# Substitutions in a minibinder against a bacterial histidine phosphatase family protein

The target was a bacterial histidine phosphatase family protein.

Target sequence: MKNIYFLRHAKSSWDDFALKDFDRPLSTRGIQDADLMGNYFRSKKIKLDLVFSSPSKRTSETLEHFFQLEMPNIEFEASLYHASLDEILSVIFGIPEDSKNVMVVGHNPSMHQITEYLSNKFINKYPTCCLAALTVDQDWSELSNGSADLVFIKKPSELR

Starting minibinder sequence: QYSRPFRDAVRRYVRRFAGILRYYGGDVPAARAHAARVIERSLLSEELREYLREVARKYFALQ

Predicted structure:
């Protein structure tokens, strides 16, 4: 049995208007939420085999605060920066089959879209730092609409 | 000869090409165009990208 997790980056800051979008860091609230959601994830005692992440500042900082001293193996994928649904799927299709617990970290609307697509479930909101967990019983390269089972969605507001 | 990490990356990309083709319902031109974008946007070395361009060409020519 395989598990895939979709994490939307935490809340970013707009304090410095001179920064390019790629370089925007997390806000103070975003840092707090990433830490909170990381503690929640650690409580589940799941060992991640691999993390794919957008290389932007806000996704990188989300990972830093989420995982803290327990950094997993991270592969940065440029295509996850403001990815479309098909770009996220193409990353998923390339996951090594011996990787059983995988996380993808990215941006909305596509984090929301991929979670709905794979689960074939309506999801009302997918706020910053939202974490979805899905189970998969087939090869990563064979995933399609409704091919995964939604296990949970957890939002920072539920843990504050 | 190519290193194990290089060969592993190639195998992962071939699986991506197969998944992309399936996603496009077997539309080879559309899948090939998407695969090309994936290769060009990658953070891989230029050597690996050049190799993958040829692998993609061969893969999609057989479909």
């Amino acid at each position: 049995m395989k598990n895939i997790y979709f994490l939307r980056h935490a809340k970013s800051s707009w304090d410095d208007f001179a920064l390019k979008d790629f370089d925007r860091p997390l806000s103070t609230r975003g840092i707090q939420d990433a830490d909170l959601m990381g503690n929640y994830f650690r409580s589940k005692k799941i060992k991640l085999d691999l993390v794919f992440s957008s290389p932007s500042k806000r996704t990188s900082e989300t990972l830093e605060h989420f995982f803290q001293l327990e950094m997993p193996n991270i592969e940065f994928e440029a295509s996850l920066y403001h990815a479309s649904l098909d770009e996220i799927l193409s990353v998923i299709f390339g996951i090594p089959e011996d990787s059983k617990n995988v996380m993808v970290v990215g941006h909305n609307p596509s984090m929301h879209q991929i979670t709905e697509y794979l689960s074939n479930k309506f999801i009302n909101k997918y706020p910053t730092c939202c974490l979805a967990a899905l189970t998969v019983d087939q090869d990563w390269s064979e995933l399609s609409n409704g091919s995964a089972d939604l296990v949970f969605i957890k939002k920072p507001s539920e843990l504050r | 000869q190519y290193s194990r990490p290089f060969r592993d990356a190639v195998r992962r990309y071939v699986r991506r090409f197969a998944g992309i083709l399936r996603y496009y319902g077997g539309d080879v031109p559309a899948a090939r165009a998407h695969a090309a974008r994936v290769i060009e946007r990658s953070l891989l070395s230029e050597e690996l990208r050049e190799y993958l361009r040829e692998v993609a060409r061969k893969y999609f020519a057989l479909q």

All structures and binding outcomes here were computed, and none was measured.

## G19A

Once G19A was in the sequence, predicted affinity was lower. The substitution added a methyl group in the binder's first helix. Alanine usually stabilizes a helix better than glycine, but neither version could be placed reliably on the target, so no contact explained the decline. The starting sequence remained the working design.

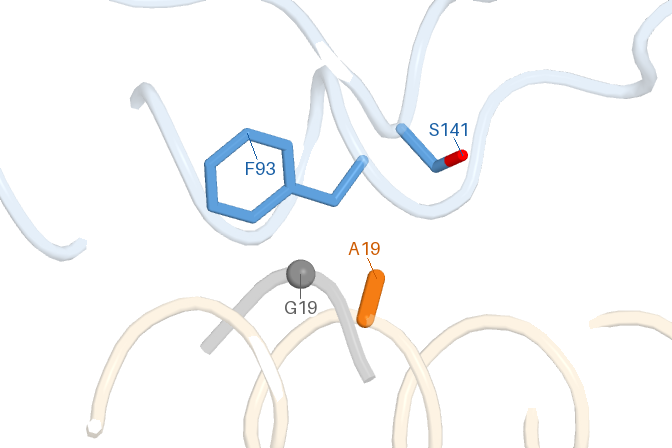
G19A near target F93 and S141, with the old side chain gray, the new one orange and target residues blue. Throughout, dashed lines are the polar contacts of just the one model drawn; the text goes by what most predictions agree on, which may be fewer bonds.

## R12Y, R16H and R22Q

With R12Y, R16H and R22Q made together, the working design remained the better predicted binder. Three arginines in helix 1 gave way to largely neutral residues. Neither sequence had a dependable binding mode, so the role of the lost charge was unclear. The variant was dropped.

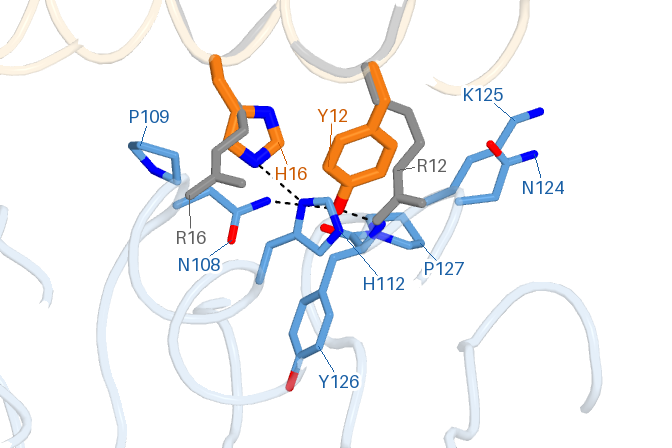
R12Y and R16H, with the old binder laid onto the new pose, near target N108, H112, K125 and Y126.

## R12I, I20K and R41K

The verdict on R12I, I20K and R41K was an impaired binder, as modelled. Helix 1 lost a charge at position 12 and gained one at 20, while position 41 in helix 2 stayed positive. The docking remained too uncertain to blame any one substitution, and none was kept.

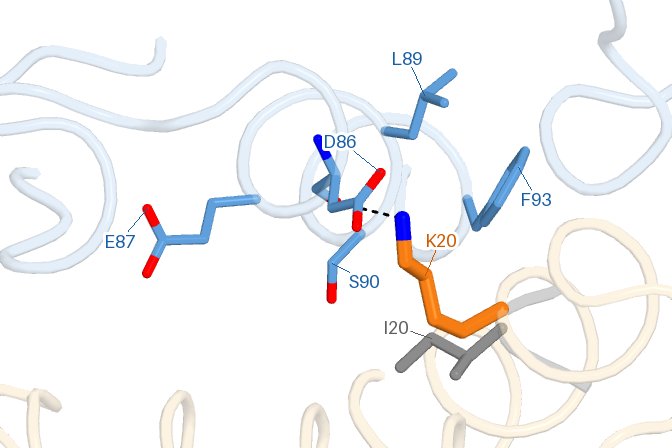
I20K near target D86, E87, L89, S90 and F93.

## L43Q

The L43Q variant was classified as neutral for predicted affinity. A polar amide replaced a hydrophobic side chain in the loop after helix 2. Unlike the working design, this variant could be placed on the target, with Q43 just grazing target F76, but that brought no clear advantage and leucine stayed.

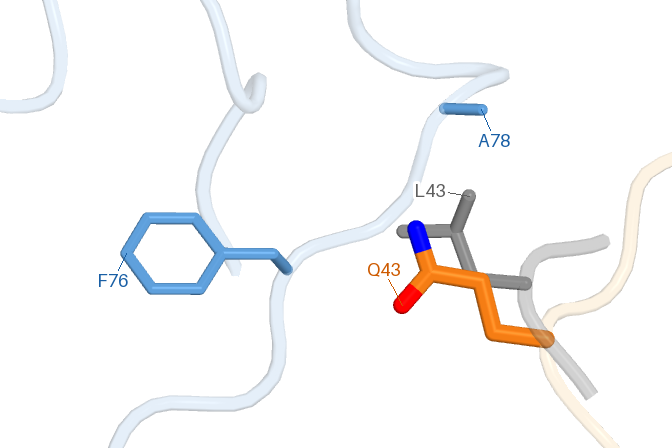
L43Q beside target F76 and A78.

## L43P

Once L43P was introduced, computed affinity fell. Proline restricts the backbone and may have suited this loop poorly, although there was no settled interface before or after to support that idea. It was not kept.

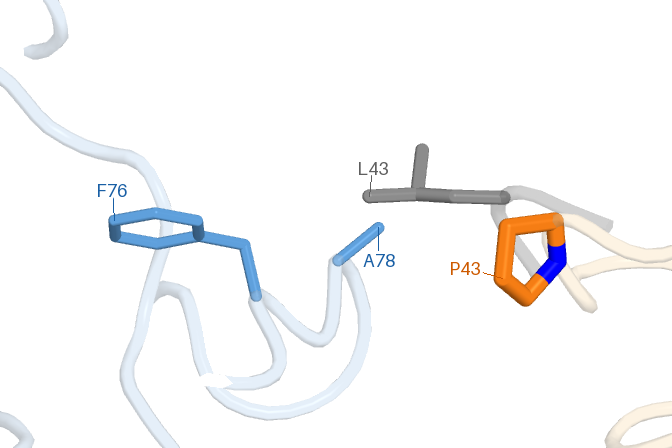
L43P beside target F76 and A78.

## R41Y

When R41Y went ahead, the working design was still expected to bind better and was retained. A neutral aromatic ring replaced a flexible, positive side chain in helix 2. With both placements uncertain, the loss could not be traced to a contact.

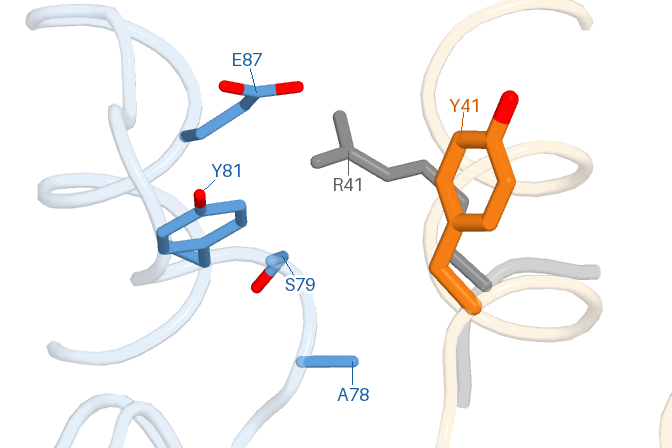
R41Y near target A78, S79, Y81 and E87.

## R16H

On its own, R16H was judged to impair predicted binding. Histidine offered less reach and usually no charge at this helix 1 position, but neither model gave trustworthy contacts to compare. Arginine stayed.

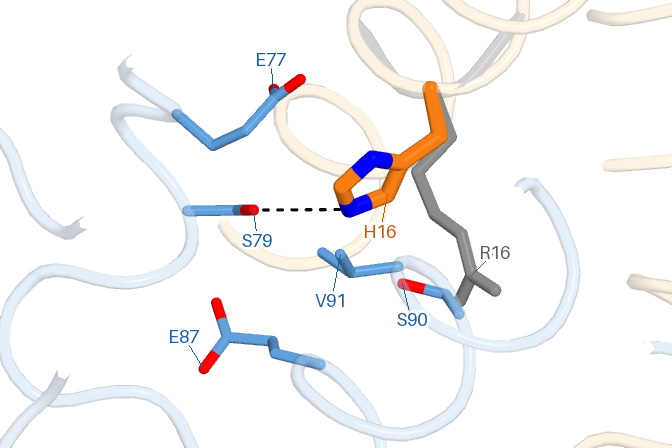
R16H, with the old binder laid onto the new pose, near target E77, S79, E87, S90 and V91.

## H34R

The prediction classed H34R as affinity-enhancing. With histidine at this helix 2 position, the binder had lacked a well-defined place on the target. With arginine it had one, and R34 lay against target D86 and E87, forming salt bridges to both.

These neighboring carboxylates on a target helix probably suited a long side chain that, unlike histidine, stays positive at neutral pH. H34R entered the working design.

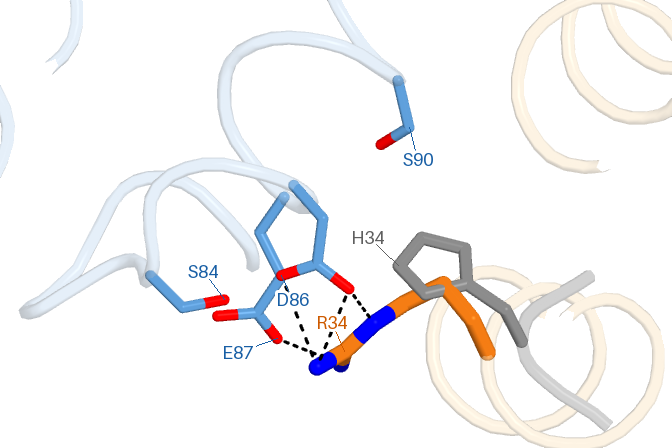
H34R near target S84, D86, E87 and S90.

## L43W

With L43W in the sequence, modelled affinity dropped. The binder's loop residue L43 had been resting against target F76 and A78, whereas the tryptophan variant no longer docked convincingly. The large indole may have been too bulky for that spot, and the substitution was discarded.

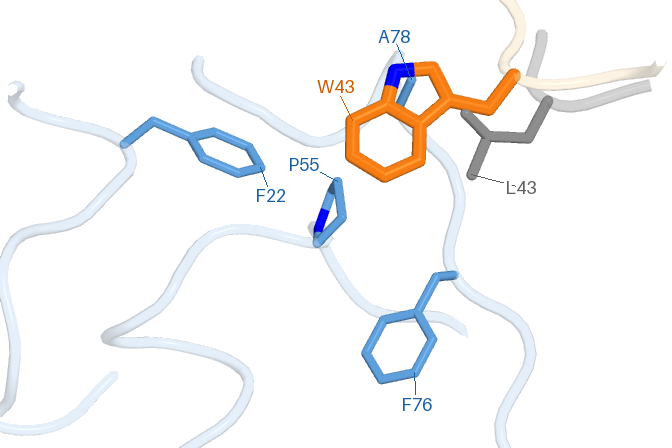
L43W near target F22, P55, F76 and A78.

## I20L

When I20L was made, the variant outperformed the working design by a wide margin in predicted binding. Both isoleucine and leucine at this helix 1 position sat against target S90, and elsewhere binder R15 lost a hydrogen bond to the backbone of target I95. The contacts therefore did not explain the gain.

Leucine branches farther from the backbone and generally favors helices more than isoleucine, so it may have steadied the helix or fitted the surface more comfortably. I20L was carried forward alongside H34R.

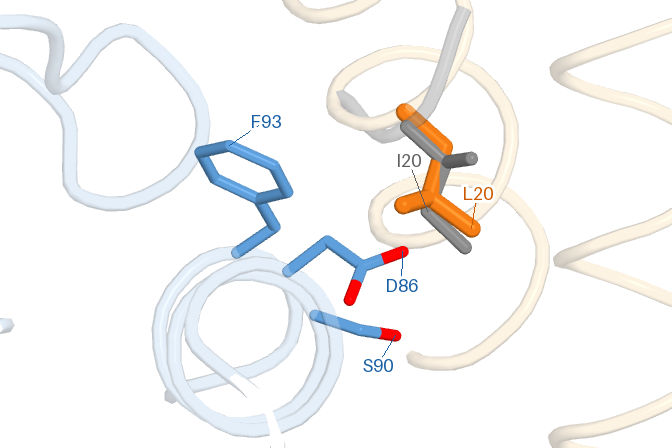
I20L near target D86, S90 and F93.

## R12A

The computed verdict on R12A was an equivalent binder. In helix 1, R12 had formed a salt bridge with target E75, hydrogen-bonded to the backbone of target G94 and leaned on target P96. Alanine simply nestled against G94, as binder R15 now did too.

The new packing may have compensated, or the arginine's interactions may have been worth less than they appeared. The working design kept R12.

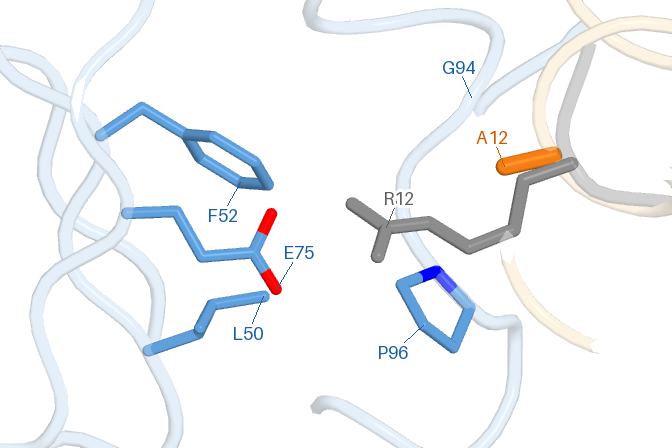
R12A near target L50, F52, E75, G94 and P96.

## K58A

K58A fell into the affinity-neutral class in the prediction. Neither lysine nor alanine at this helix 3 position made lasting contact with the target, which fitted the lack of effect. It was not adopted.

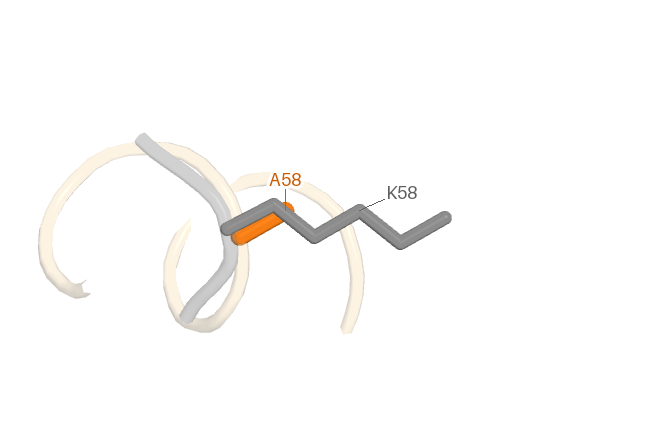
K58A, with no target residue close enough to be drawn.

## R37L

Once R37L was in place, predicted affinity was essentially unchanged. R37 in helix 2 had made a salt bridge with target E87, while leucine found no regular partner. That bridge appeared dispensable, perhaps because binder R34 also paired with E87. With nothing gained, R37 stayed.

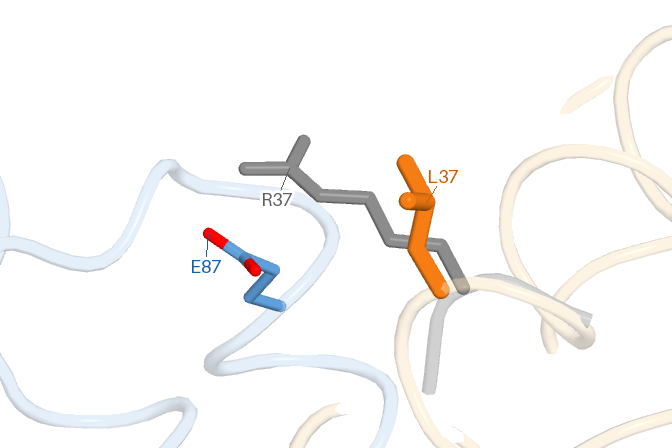
R37L beside target E87.

## R37E

When R37E was tried, the variant roughly matched the working design as a predicted binder. The salt bridge gave way to a negative charge close to target E87. Tolerance of even this reversal suggested that position 37 contributed little, possibly because solvent screened the charges. The working design was unchanged.

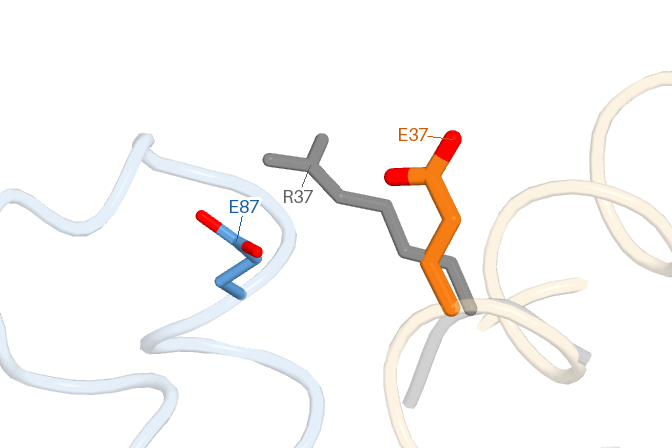
R37E beside target E87.

## R12P, R15Q and L43A

For R12P, R15Q and L43A together, the modelled verdict was a severely impaired binder. Binder R12 had engaged target E75, G94 and P96, and R15 had brushed target F93, I95, P96 and S141. In the loop, L43 had lain against target F76 and A78. The variant had no reliable binding geometry.

Proline lacks the backbone hydrogen needed within a helix, so it could have distorted helix 1 where alanine had been tolerated. The other two substitutions could also have contributed, and all three were rejected.

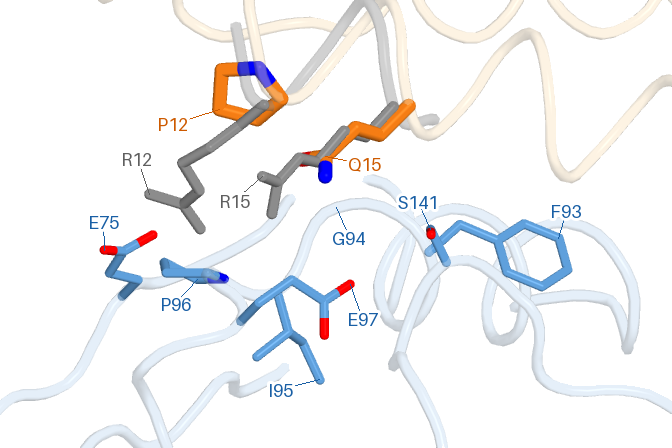
R12P and R15Q near target E75, F93, G94, I95, P96 and S141.

## R15Y, R16F and L20Y

The combination of R15Y, R16F and L20Y was classified as strongly reducing predicted affinity. Binder R16 had formed a salt bridge with target E77, hydrogen-bonded to the side chain and backbone of target S90, and stretched along S90, V91 and G94. Binder L20 had also met S90, while R15 had touched the target only lightly.

With three aromatic rings added to helix 1, the binder no longer settled into a clear position. Crowding and the loss of R16's polar bonds were plausible causes that could not be separated. The variant was set aside.

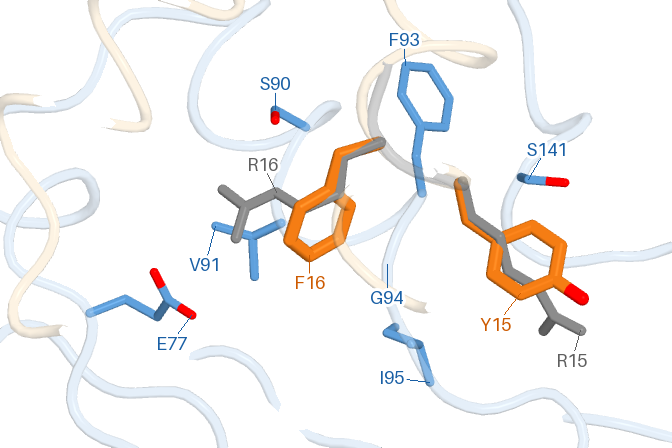
R16F and R15Y, with the variant laid onto the earlier design's pose, near target E77, S90, V91, F93, G94 and S141.

## D8E, V38A and L43D

Once D8E, V38A and L43D were in the sequence, predicted affinity was higher. In helix 1, D8 had made no persistent contact, and the longer glutamate just reached target P96. In helix 2, valine and alanine alike only skimmed target S90. In the loop, aspartate gave up leucine's packing against target F76 and A78, keeping only a glancing contact with F76.

Elsewhere, binder R12 and R15 gained packing against target G94, and binder Y24 against target D86, although R12 lost its hydrogen bond to the G94 backbone. The benefit may thus have come from a subtle reseating of helix 1. No single substitution could be credited, and all three joined the working design.

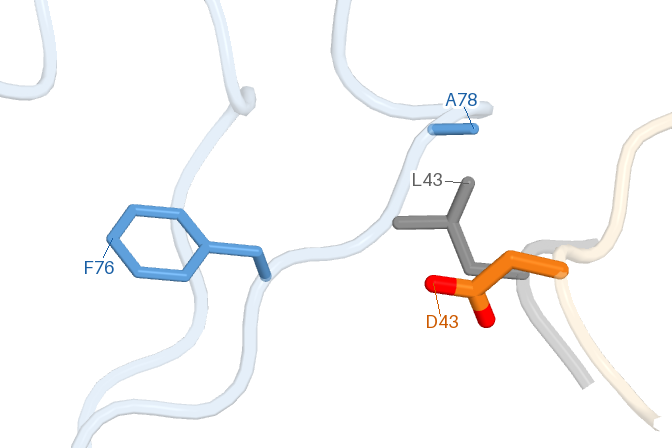
L43D beside target F76 and A78.

## R15I, Y24L and R41T

When R15I, Y24L and R41T went ahead, the working design was by far the better predicted binder. In helix 1, R15 had hydrogen-bonded to the backbone of target G94 and pressed against G94 and S141, whereas isoleucine only grazed target F93 and S141. Binder Y24 had rested on target D86 and hydrogen-bonded to it, and leucine did neither.

In helix 2, R41 had hydrogen-bonded to the backbones of target A78 and Y81, packed against S79 and made a salt bridge with E87. The short threonine scarcely reached A78. The losses also spread, as binder R12 came away from target P96 and binder R16 lost a hydrogen bond to target S90 and its packing on V91.

The shorter replacements probably could not span the distance to these polar partners, though their individual shares were unknown. None was kept.

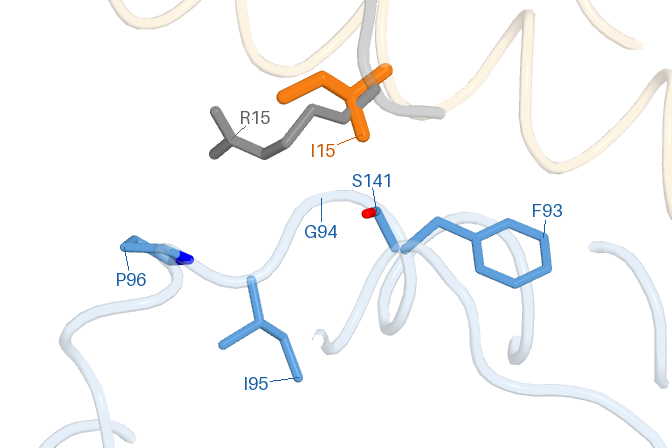
R15I near target F93, G94, I95, P96 and S141.

## The design with D8E, I20L, H34R, V38A and L43D

The best design overall carried these five substitutions. It had a well-defined modelled interface and was predicted to bind far better than the starting sequence.

Final sequence: QYSRPFREAVRRYVRRFAGLLRYYGGDVPAARARAARAIERSDLSEELREYLREVARKYFALQ

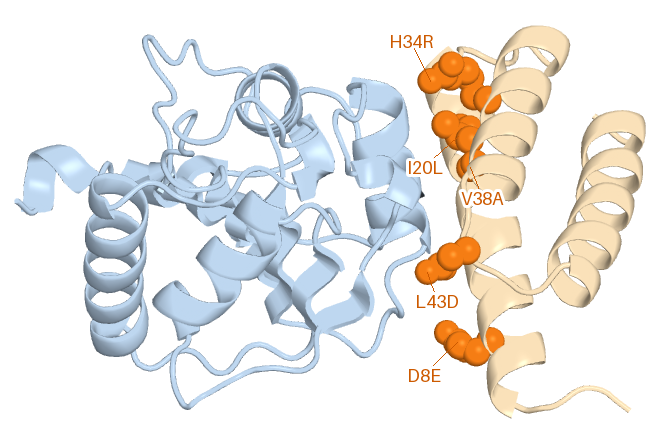
The whole final complex, with the target pale blue, the binder pale orange and side chains that differ from the start as orange spheres.

## What this target wanted from a binder

The predictions favored long, positive side chains and hydrogen-bond donors facing the target's acidic D86 and E87. Arginine at binder position 34 had the clearest support, since it helped as a single substitution. In the final model it bridged both acids and hydrogen-bonded to target S84. Binder R41 linked E87 to the target loop around A78 and Y81, and binder Y24 bonded to D86, though these two were changed only as part of a group once the interface was defined.

Along the rest of that target helix, the predictions preferred leucine to isoleucine at binder position 20, against target S90. The best design also kept arginines at 15 and 16, which reached the backbone of target G94 and S90, respectively. Binder Y23 lay against target D86, L89, F93 and Y117, and binder R22 met target S141 and E142, but neither was tested alone.

Not every salt bridge mattered to predicted affinity: binder position 12 accepted alanine, and 37 accepted leucine or glutamate. Position 43 did not need to be hydrophobic, yet tryptophan and proline both fared poorly there. The predictions most strongly disfavored combinations that put proline or several new aromatic rings into helix 1, or that replaced binder R15, Y24 and R41 with shorter side chains.